# A nanobody against an Acinetobacter helix-turn-helix regulator

The target was a helix-turn-helix transcriptional regulator from Acinetobacter, possibly just one domain of it. The site spanned several helices and their connecting loops, mixing charged and hydrophobic side chains.

Target sequence: MDIENNDSIGSRLGKERLRFGFTQLELAEKLDLDKQTVYRYENDKRMMKIDDLQKLLGLGFDVIFILSGKNSDSANHLTQRDKDWLALYKQTNVNQREALFTMAQSFASSFPSDIAD

Starting nanobody, the binder: DVQLVESGGGLVQPGGSLRLSCAASGRTVKFDLSGWFRQAPGKEREFVVAIYDTGRILDAVSLEGRFTISRDNAKNTVYLQINSLRPEDTAVYYCASEDLDDYSGRGGGRGGFYWGQGTLVTVSS

Computed backbone of the complex, before any changes:
């Protein structure tokens, strides 16, 4: 017991909610629930419904992590900015992608440890 | 109205430690969650660590447990201990809290957390 992982489905839901920056009220609104229900989910006082998990998946939550405690892949924790970049990527052709990648790689190599404004 | 004020930011060397404070003032409000977020230049704000009113702690998986939260209810203050500081920890650190009675129309519950103004932590040799 001293080293055991005390994480639960509820606590991992809370971690994912906070990773997205939502309050419990904001998440409740997105799930078409009241805040008290989200509070009870996160405190292990009520089990989530399958419908709620489907909505969480649609919001981009890592449902595998919520259910199992294992991240499906650390690269799969995509922010909205990440999704915006992917959408732009999909609008480009292979030549444009190569040019963009080369430019980005050169820039990153020039200042790999400095984060400028 | 409730105000959150962060303090304790500053310049520290890599490998050092820093303790941030977040004091709540104003009318008496019970928070069901209090925590810390940070925003590095050019990056989106990210979750760091939070504590529920029950004492349960949630920490971001990517931060390797270097960030420890604690709370002093008598002082309405939440603390963030940052250990083994790295240059990539340079950011403005924001305290955030969610009102226990948020659905009753409190100001901070109108679509978001109560936020502090932030305190800058710079990790540089």
């Amino acid at each position: 017991m001293d080293i055991e992982n005390n994480d639960s489905i509820g606590s991992r839901l809370g971690k994912e909610r906070l990773r997205f920056g939502f309050t419990q009220l904001e998440l409740a609104e997105k799930l078409d629930l009241d805040k008290q229900t989200v509070y009870r989910y996160e405190n292990d006082k009520r089990m989530m419904k399958i419908d709620d998990l489907q909505k969480l998946l649609g919001l981009g939550f890592d449902v595998i992590f919520i259910l199992s405690g294992k991240n499906s892949d650390s690269a799969n924790h995509l922010t909205q900015r990440d999704k915006d970049w992917l959408a732009l990527y999909k609008q480009t052709n292979v030549n444009q992608r190569e040019a963009l990648f080369t430019m980005a790689q050169s820039f990153a190599s020039s200042f790999p440890s400095d984060i400028a404004d | 109205d409730v105000q959150l004020v962060e303090s304790g930011g500053g310049l520290v060397q890599p490998g050092g430690s820093l303790r941030l404070s977040c004091a709540a003032s104003g009318r008496t409000v019970k928070f069901d969650l209090s925590g810390w977020f940070r925003q590095a230049p050019g990056k989106e704000r990210e979750f760091v660590v939070a504590i529920y009113d029950t004492g349960r702690i949630l920490d971001a998986v990517s931060l390797e447990g270097r960030f420890t939260i604690s709370r002093d209810n008598a002082k309405n203050t939440v603390y963030l201990q940052i250990n083994s500081l790295r240059p990539e920890d340079t950011a403005v650190y924001y305290c955030a809290s969610e009102d226990l009675d948020d659905y009753s129309g409190r100001g901070g519950g109108r679509g978001g957390f109560y936020w502090g103004q932030g305190t800058l932590v710079t990790v540089s040799s």

Numbering runs sequentially along each chain, not by an antibody scheme. All structures and outcomes here were model predictions, and experiments might show something different. Each round applied several swaps to the reference, the best design so far, and compared the two.

## CDR2 and the neighbouring loops

Round 1 made A50M and Y52H in CDR2. Binder A50 had grazed target L18, and binder Y52 had hydrogen-bonded to target E42. The pair was predicted to be severely damaging, and the variant could not be placed reliably. Histidine may have fallen short of the glutamate, or methionine may have crowded the interface.

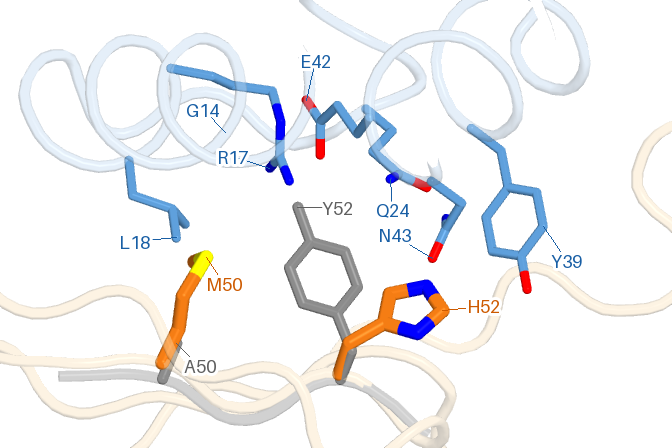
Y52H and A50M overlaid on the earlier pose near target L18 and E42, with old side chains gray, new ones orange and target residues blue. Throughout, dashed lines are the polar contacts of just the one model drawn; the description keeps to bonds found in a majority of the models.

Round 2 combined Y52F, D53W, R106Y and R110L. Besides the binder's Y52 bond to target E42, D53 had brushed target Y39, while the two CDR3 arginines had no lasting contacts. This variant ranked far lower, and its binding mode was uncertain. Phenylalanine keeps tyrosine's ring but lacks its hydroxyl, so a lost hydrogen bond was one plausible cause.

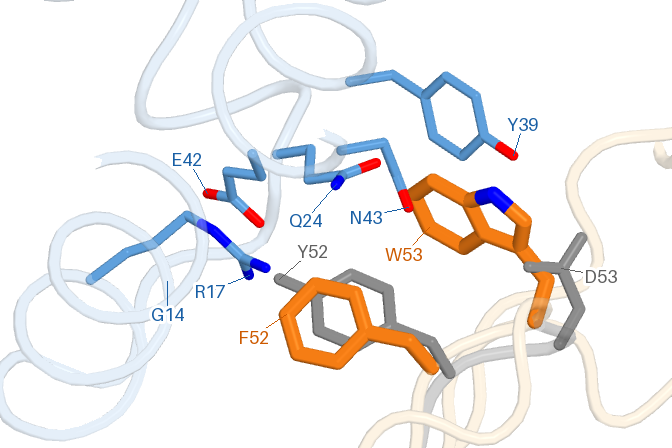
Y52F and D53W overlaid on the earlier pose, near target Y39 and E42.

Round 3 introduced D32P, L58N, D99T and D102E. Binder D32 had formed a salt bridge with target K35, which also hydrogen-bonded to the binder's backbone at D99. Binder L58 had rested against target S11, G14, K15 and L18, and binder D102 against target L25. The set ranked lower and gave no dependable pose. Polar asparagine probably suited the leucine's patch poorly, though proline also removed a charge pair.

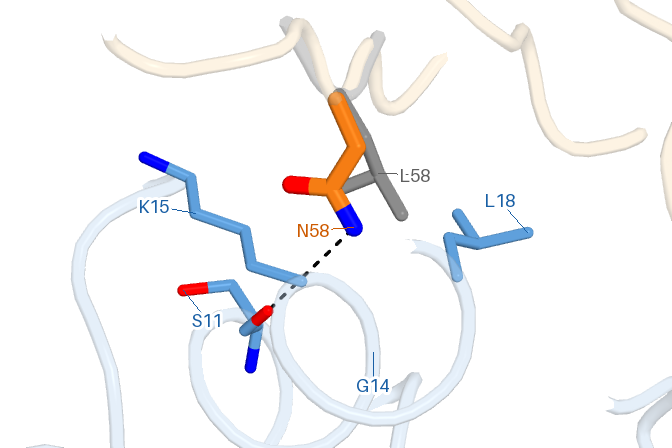
L58N beside target S11, G14, K15 and L18.

Round 4 tried Y52R and D53E, at the binder positions facing target E42 and Y39. The change was predicted to be damaging. In a shifted pose, binder R52 formed a salt bridge with target E42 but sat close to the positive target R17, and binder E53 made no lasting contact. Binder R56 gained a hydrogen bond to target S8 and lost one to the target's E42 backbone, while the bridge from binder D32 to target K35 broke. Repulsion and these losses may have outweighed the gains.

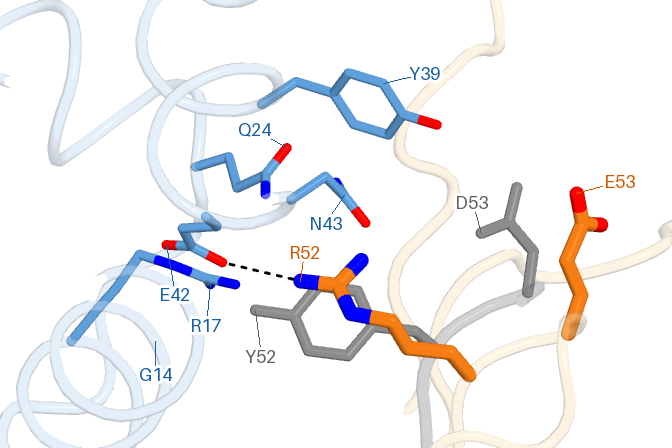
Y52R and D53E near target R17, Y39 and E42.

Round 5 paired R56N with D99Q. Binder R56 had touched target S11, hydrogen-bonded to the target's E42 backbone and formed a salt bridge with target D44. Binder D99 had bonded to target K35 through its backbone. The design ranked lower, with no clear placement. Short, neutral asparagine cannot reproduce arginine's reach or charge, which seemed the likelier problem, since glutamine could still offer a backbone bond.

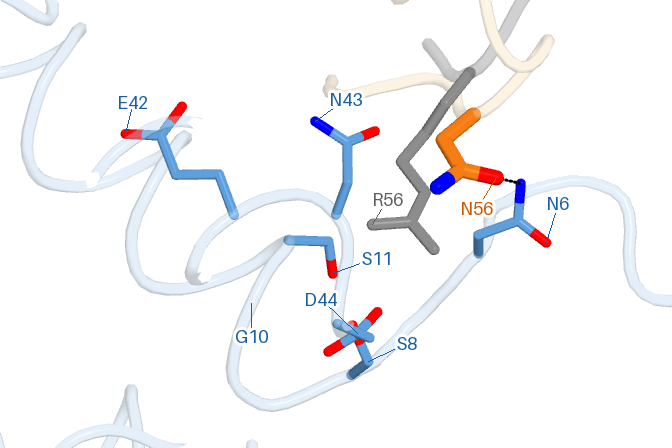
R56N near target S11, E42 and D44.

## CDR3 and the surface around target T23

Round 6 made E98S and F113T. Binder E98 had formed salt bridges with target R17 and K35, lain against target T23 and Q24, and hydrogen-bonded to the target backbone at Q24 and L25. Binder F113 had covered target L18, F22 and T23. The prediction was strongly damaging, and the complex was left ill defined. These small polar residues presumably replaced neither the charge nor the aromatic surface.

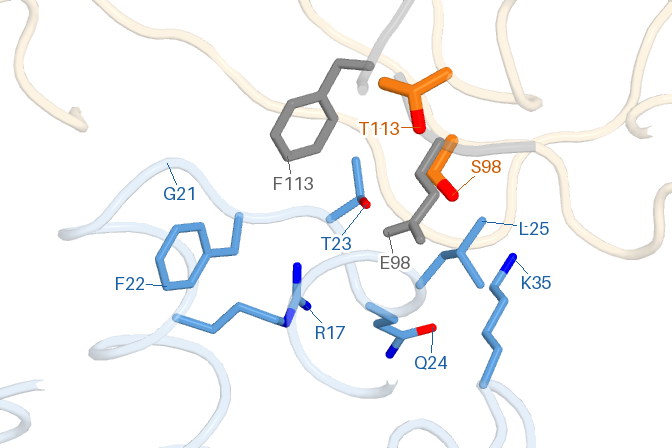
E98S and F113T overlaid on the earlier pose, near target R17, F22, T23 and K35.

Round 7 put E98K and F113P at the same binder positions, facing the target's basic pair and hydrophobic patch respectively. The result ranked far lower, without a trustworthy pose. Lysine would bring positive charge toward target R17 and K35, and proline would remove the aromatic ring while restricting the backbone. Either could have been responsible.

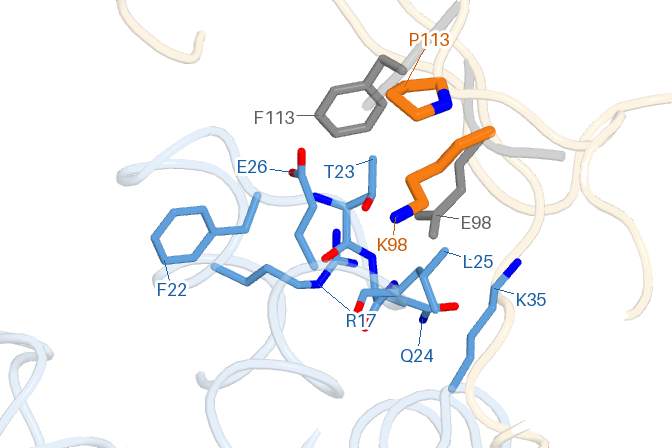
E98K and F113P overlaid on the earlier pose, near target R17, F22 and K35.

Round 8 combined L58P, E98I, D102N and G109H. Binder L58 had lain along the target helix from S11 to L18, binder E98 had held its polar network, and binder D102 had touched target L25. Binder G109 had no regular partner. Together the swaps were predicted to be highly damaging, and no convincing complex emerged. Isoleucine, like serine and lysine, lacked a carboxylate, although the proline could also have distorted CDR2.

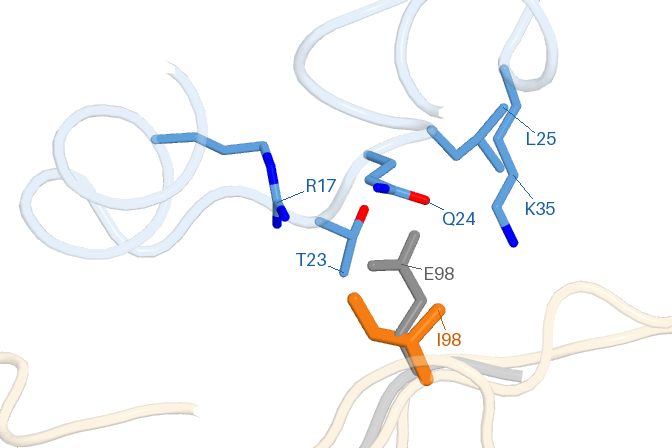
E98I overlaid on the earlier pose, among target R17, T23, Q24, L25 and K35.

## The binder residues facing target E42 and L25

Round 9 tested Y52K and D102Q, replacing the binder's partners for target E42 and L25 respectively. The variant ranked lower, and its position on the target was unresolved. Lysine could in principle pair with the glutamate but, like arginine, might have been repelled by target R17.

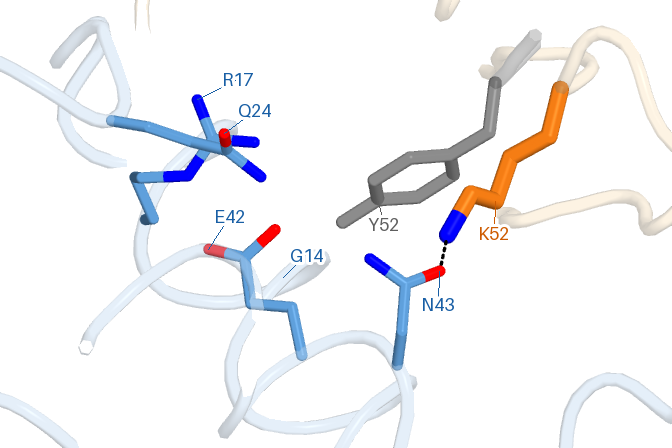
Y52K near target R17 and E42.

Round 10 joined F31M to Y52K. Binder F31, in CDR1, had no persistent target contact, whereas binder Y52 had bonded to target E42. This combination ranked much lower and could not be positioned with confidence. The contacts did not explain why it fell further than the previous lysine variant.

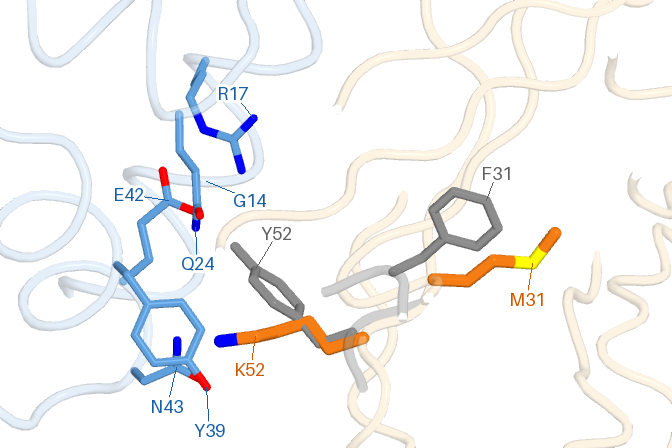
Y52K and F31M overlaid on the earlier pose, with target R17, Y39 and E42.

Round 11 made Y52L, D53S, D102F and Y103N. The old binder residues had respectively bonded to target E42, skimmed target Y39, touched target L25 and leaned on target K35. A heavily damaging effect was predicted, with no reliable binding mode. Leucine cannot hydrogen-bond to glutamate, and asparagine offers less surface to a lysine's hydrocarbon chain, so several losses may have added up.

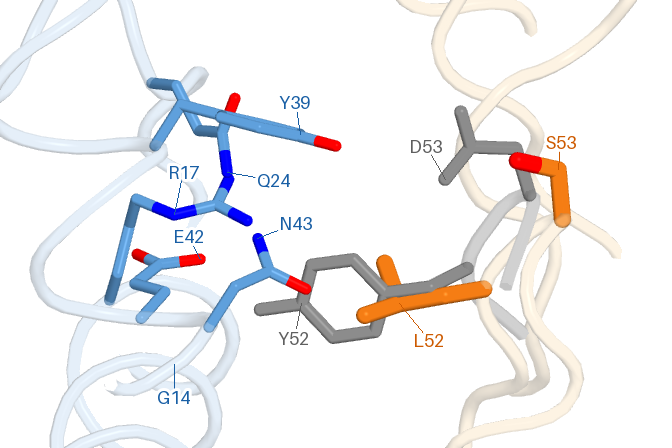
Y52L and D53S near target Y39, E42 and N43.

## The middle of CDR3 and the CDR1 edge

Round 12 introduced R106K and G108P in CDR3, where neither binder residue had held a target contact. The pair was predicted to be advantageous and became the reference. The new residues also stayed clear of the target, but the backbone of binder G111 gained a hydrogen bond to target T23. Proline may have stiffened this glycine-rich loop in a useful shape, though its effect was not separated from the lysine's.

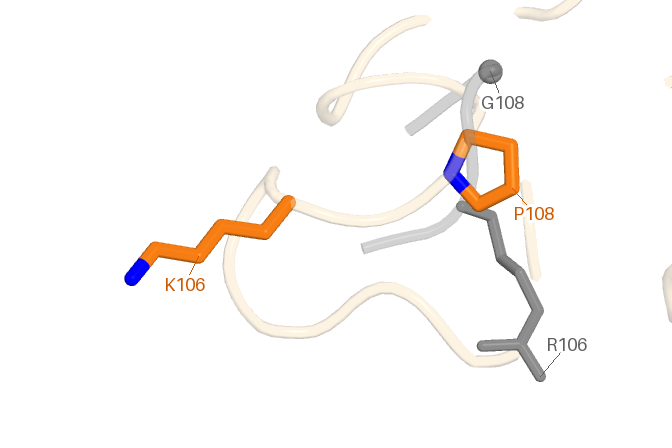
R106K and G108P, with the old binder overlaid on the new pose and no target residue close enough to draw.

Round 13 tried L33F and S104Y. Binder L33 had rested on target L18, and binder S104 had only grazed target L25. The design ranked higher, and both swaps were carried forward. Binder F33 still met target L18, while binder Y104 found no lasting partner.

The pose shifted, bringing binder D32 against target Y39 and binder Y52 against target Y39 and N43. Binder V61 left target F65, binder E98 lost its bridge to target R17, and binder D99 lost its backbone bond to target K35. A closer fit around target Y39 may have repaid those losses.

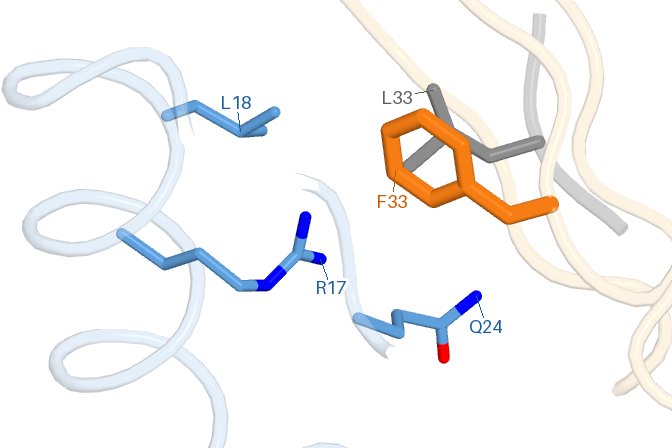
L33F near target R17, L18 and Q24.

## CDR2 against target Y39 and N43

Round 14 combined F33L, Y52F, D53R and T54N. Binder F33 had touched target L18. Binder Y52 had by now hydrogen-bonded to target R17 and E42 while lying against target Y39, E42 and N43, and binder D53 and T54 had hydrogen-bonded to target Y39 and N43 respectively. The variant ranked far lower, its pose undetermined. Leucine had served at binder position 33 before, so disruption of the CDR2 hydrogen bonds seemed the likelier cause.

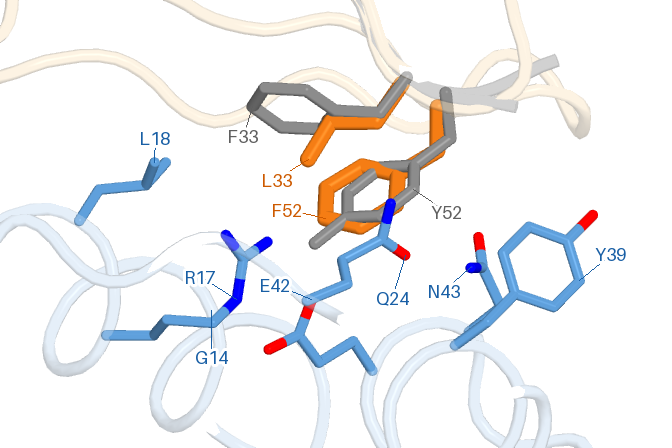
Y52F and F33L overlaid on the earlier pose, near target R17, L18, Y39 and E42.

Round 15 paired Y52M with R110S. Binder Y52 had sat within that same network, while binder R110 had only brushed target L25 and E29. The swaps were predicted to be very damaging, leaving the docking uncertain. Methionine lacks both ring and hydroxyl, which probably mattered more than the arginine's faint contacts.

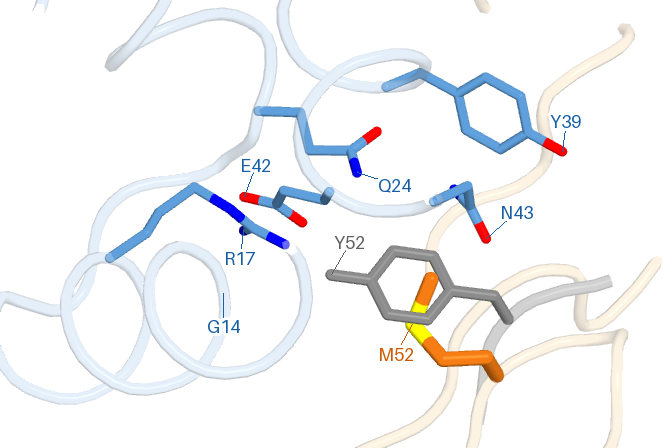
Y52M among target R17, Y39, E42 and N43.

Round 16 made D32L, F33T, T54F and I57T. Binder D32 had touched target Y39, binder F33 had met target L18, binder T54 had hydrogen-bonded to target N43, and binder I57 had skimmed target N6. The set was predicted to be advantageous and became the new reference.

Binder F54 now lay against target Y39 and N43, while the other new residues made no stable contacts. As the pose moved, binder F113 gained contact with target F22, and binder Y52 let go of target R17, Y39 and N43 but kept target E42. The new aromatic packing was a plausible source of the gain, although no variant isolated it.

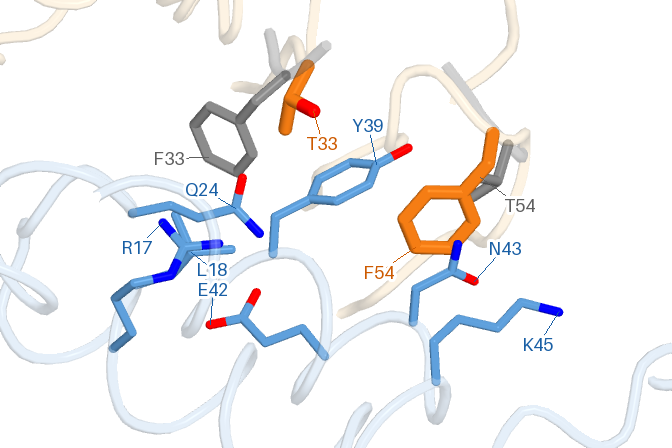
T54F and F33T with target L18, Y39 and N43.

## The CDR2 and CDR3 sides of the site

Round 17 tested Y52K and T57N. Binder Y52 had touched and hydrogen-bonded to target E42, and binder T57 had no regular partner. The design ranked much lower and lacked a credible pose. Since the lysine had also ranked lower with other companions, losing the tyrosine was the likelier cause.

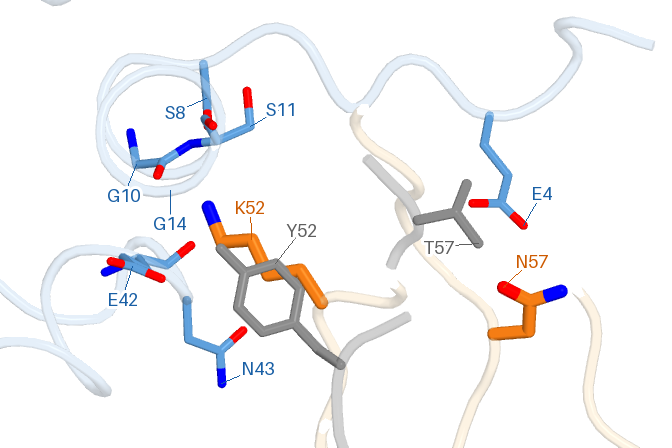
Y52K and T57N overlaid on the earlier pose, near target S11, E42 and N43.

Round 18 combined E98A and Y103R. Binder E98, again bridged to target R17, had touched target T23 and Q24 and bonded to the latter's backbone. Binder Y103 had leaned on target K35. The outcome was predicted to be severely damaging, with no settled placement. Alanine removed the carboxylate and arginine put positive charge near a lysine, and both may have contributed.

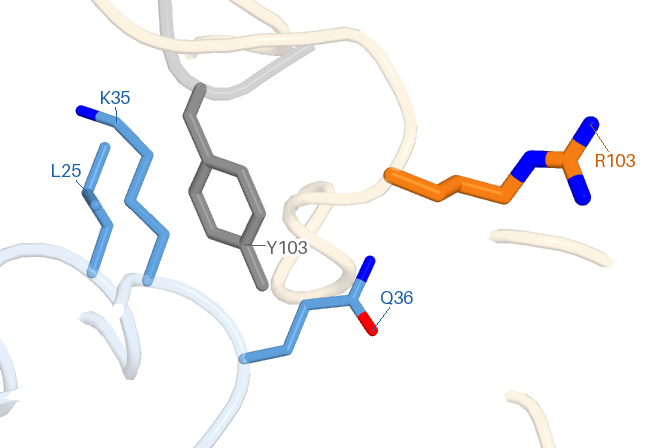
Y103R overlaid on the earlier pose, near target L25, K35 and Q36.

## What the target wanted from a binder

The best design came from round 16. It ranked far higher than the start and had a confidently predicted interface. Relative to the start, it carried D32L, L33T, T54F, I57T, S104Y, R106K and G108P.

Final nanobody: DVQLVESGGGLVQPGGSLRLSCAASGRTVKFLTSGWFRQAPGKEREFVVAIYDFGRTLDAVSLEGRFTISRDNAKNTVYLQINSLRPEDTAVYYCASEDLDDYYGKGPGRGGFYWGQGTLVTVSS

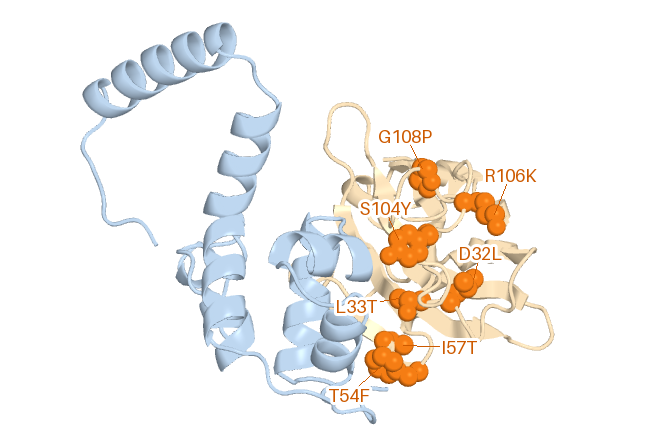
The whole final complex, with the target pale blue, the binder pale orange and side chains that differ from the start as orange spheres.

The predictions favored keeping binder Y52, a ring with a hydroxyl for target E42, and binder E98, a carboxylate for target R17 and the Q24 backbone. Every variant that replaced either ranked lower, although always alongside other swaps. They also favored designs retaining binder R56, long and positive for target D44, binder L58 along target S11, G14 and K15, aromatic binder F113 over target L18, F22 and T23, and binder Y103 against target K35.

In the final model, target Y39 was met by binder F54, L100 and the hydrogen-bonding D53. Binder R110 paired with target E29, the binder's G111 backbone bonded to target T23, and binder framework residues F47 and V61 covered target L18 and F65.

Overall, the predictions favored holding this core fixed while varying its edges, as in the designs with proline at binder position 108 and phenylalanine at 54. They argued against placing positive charge near target R17 or K35, and against trading the binder's central aromatic or charged side chains for small ones.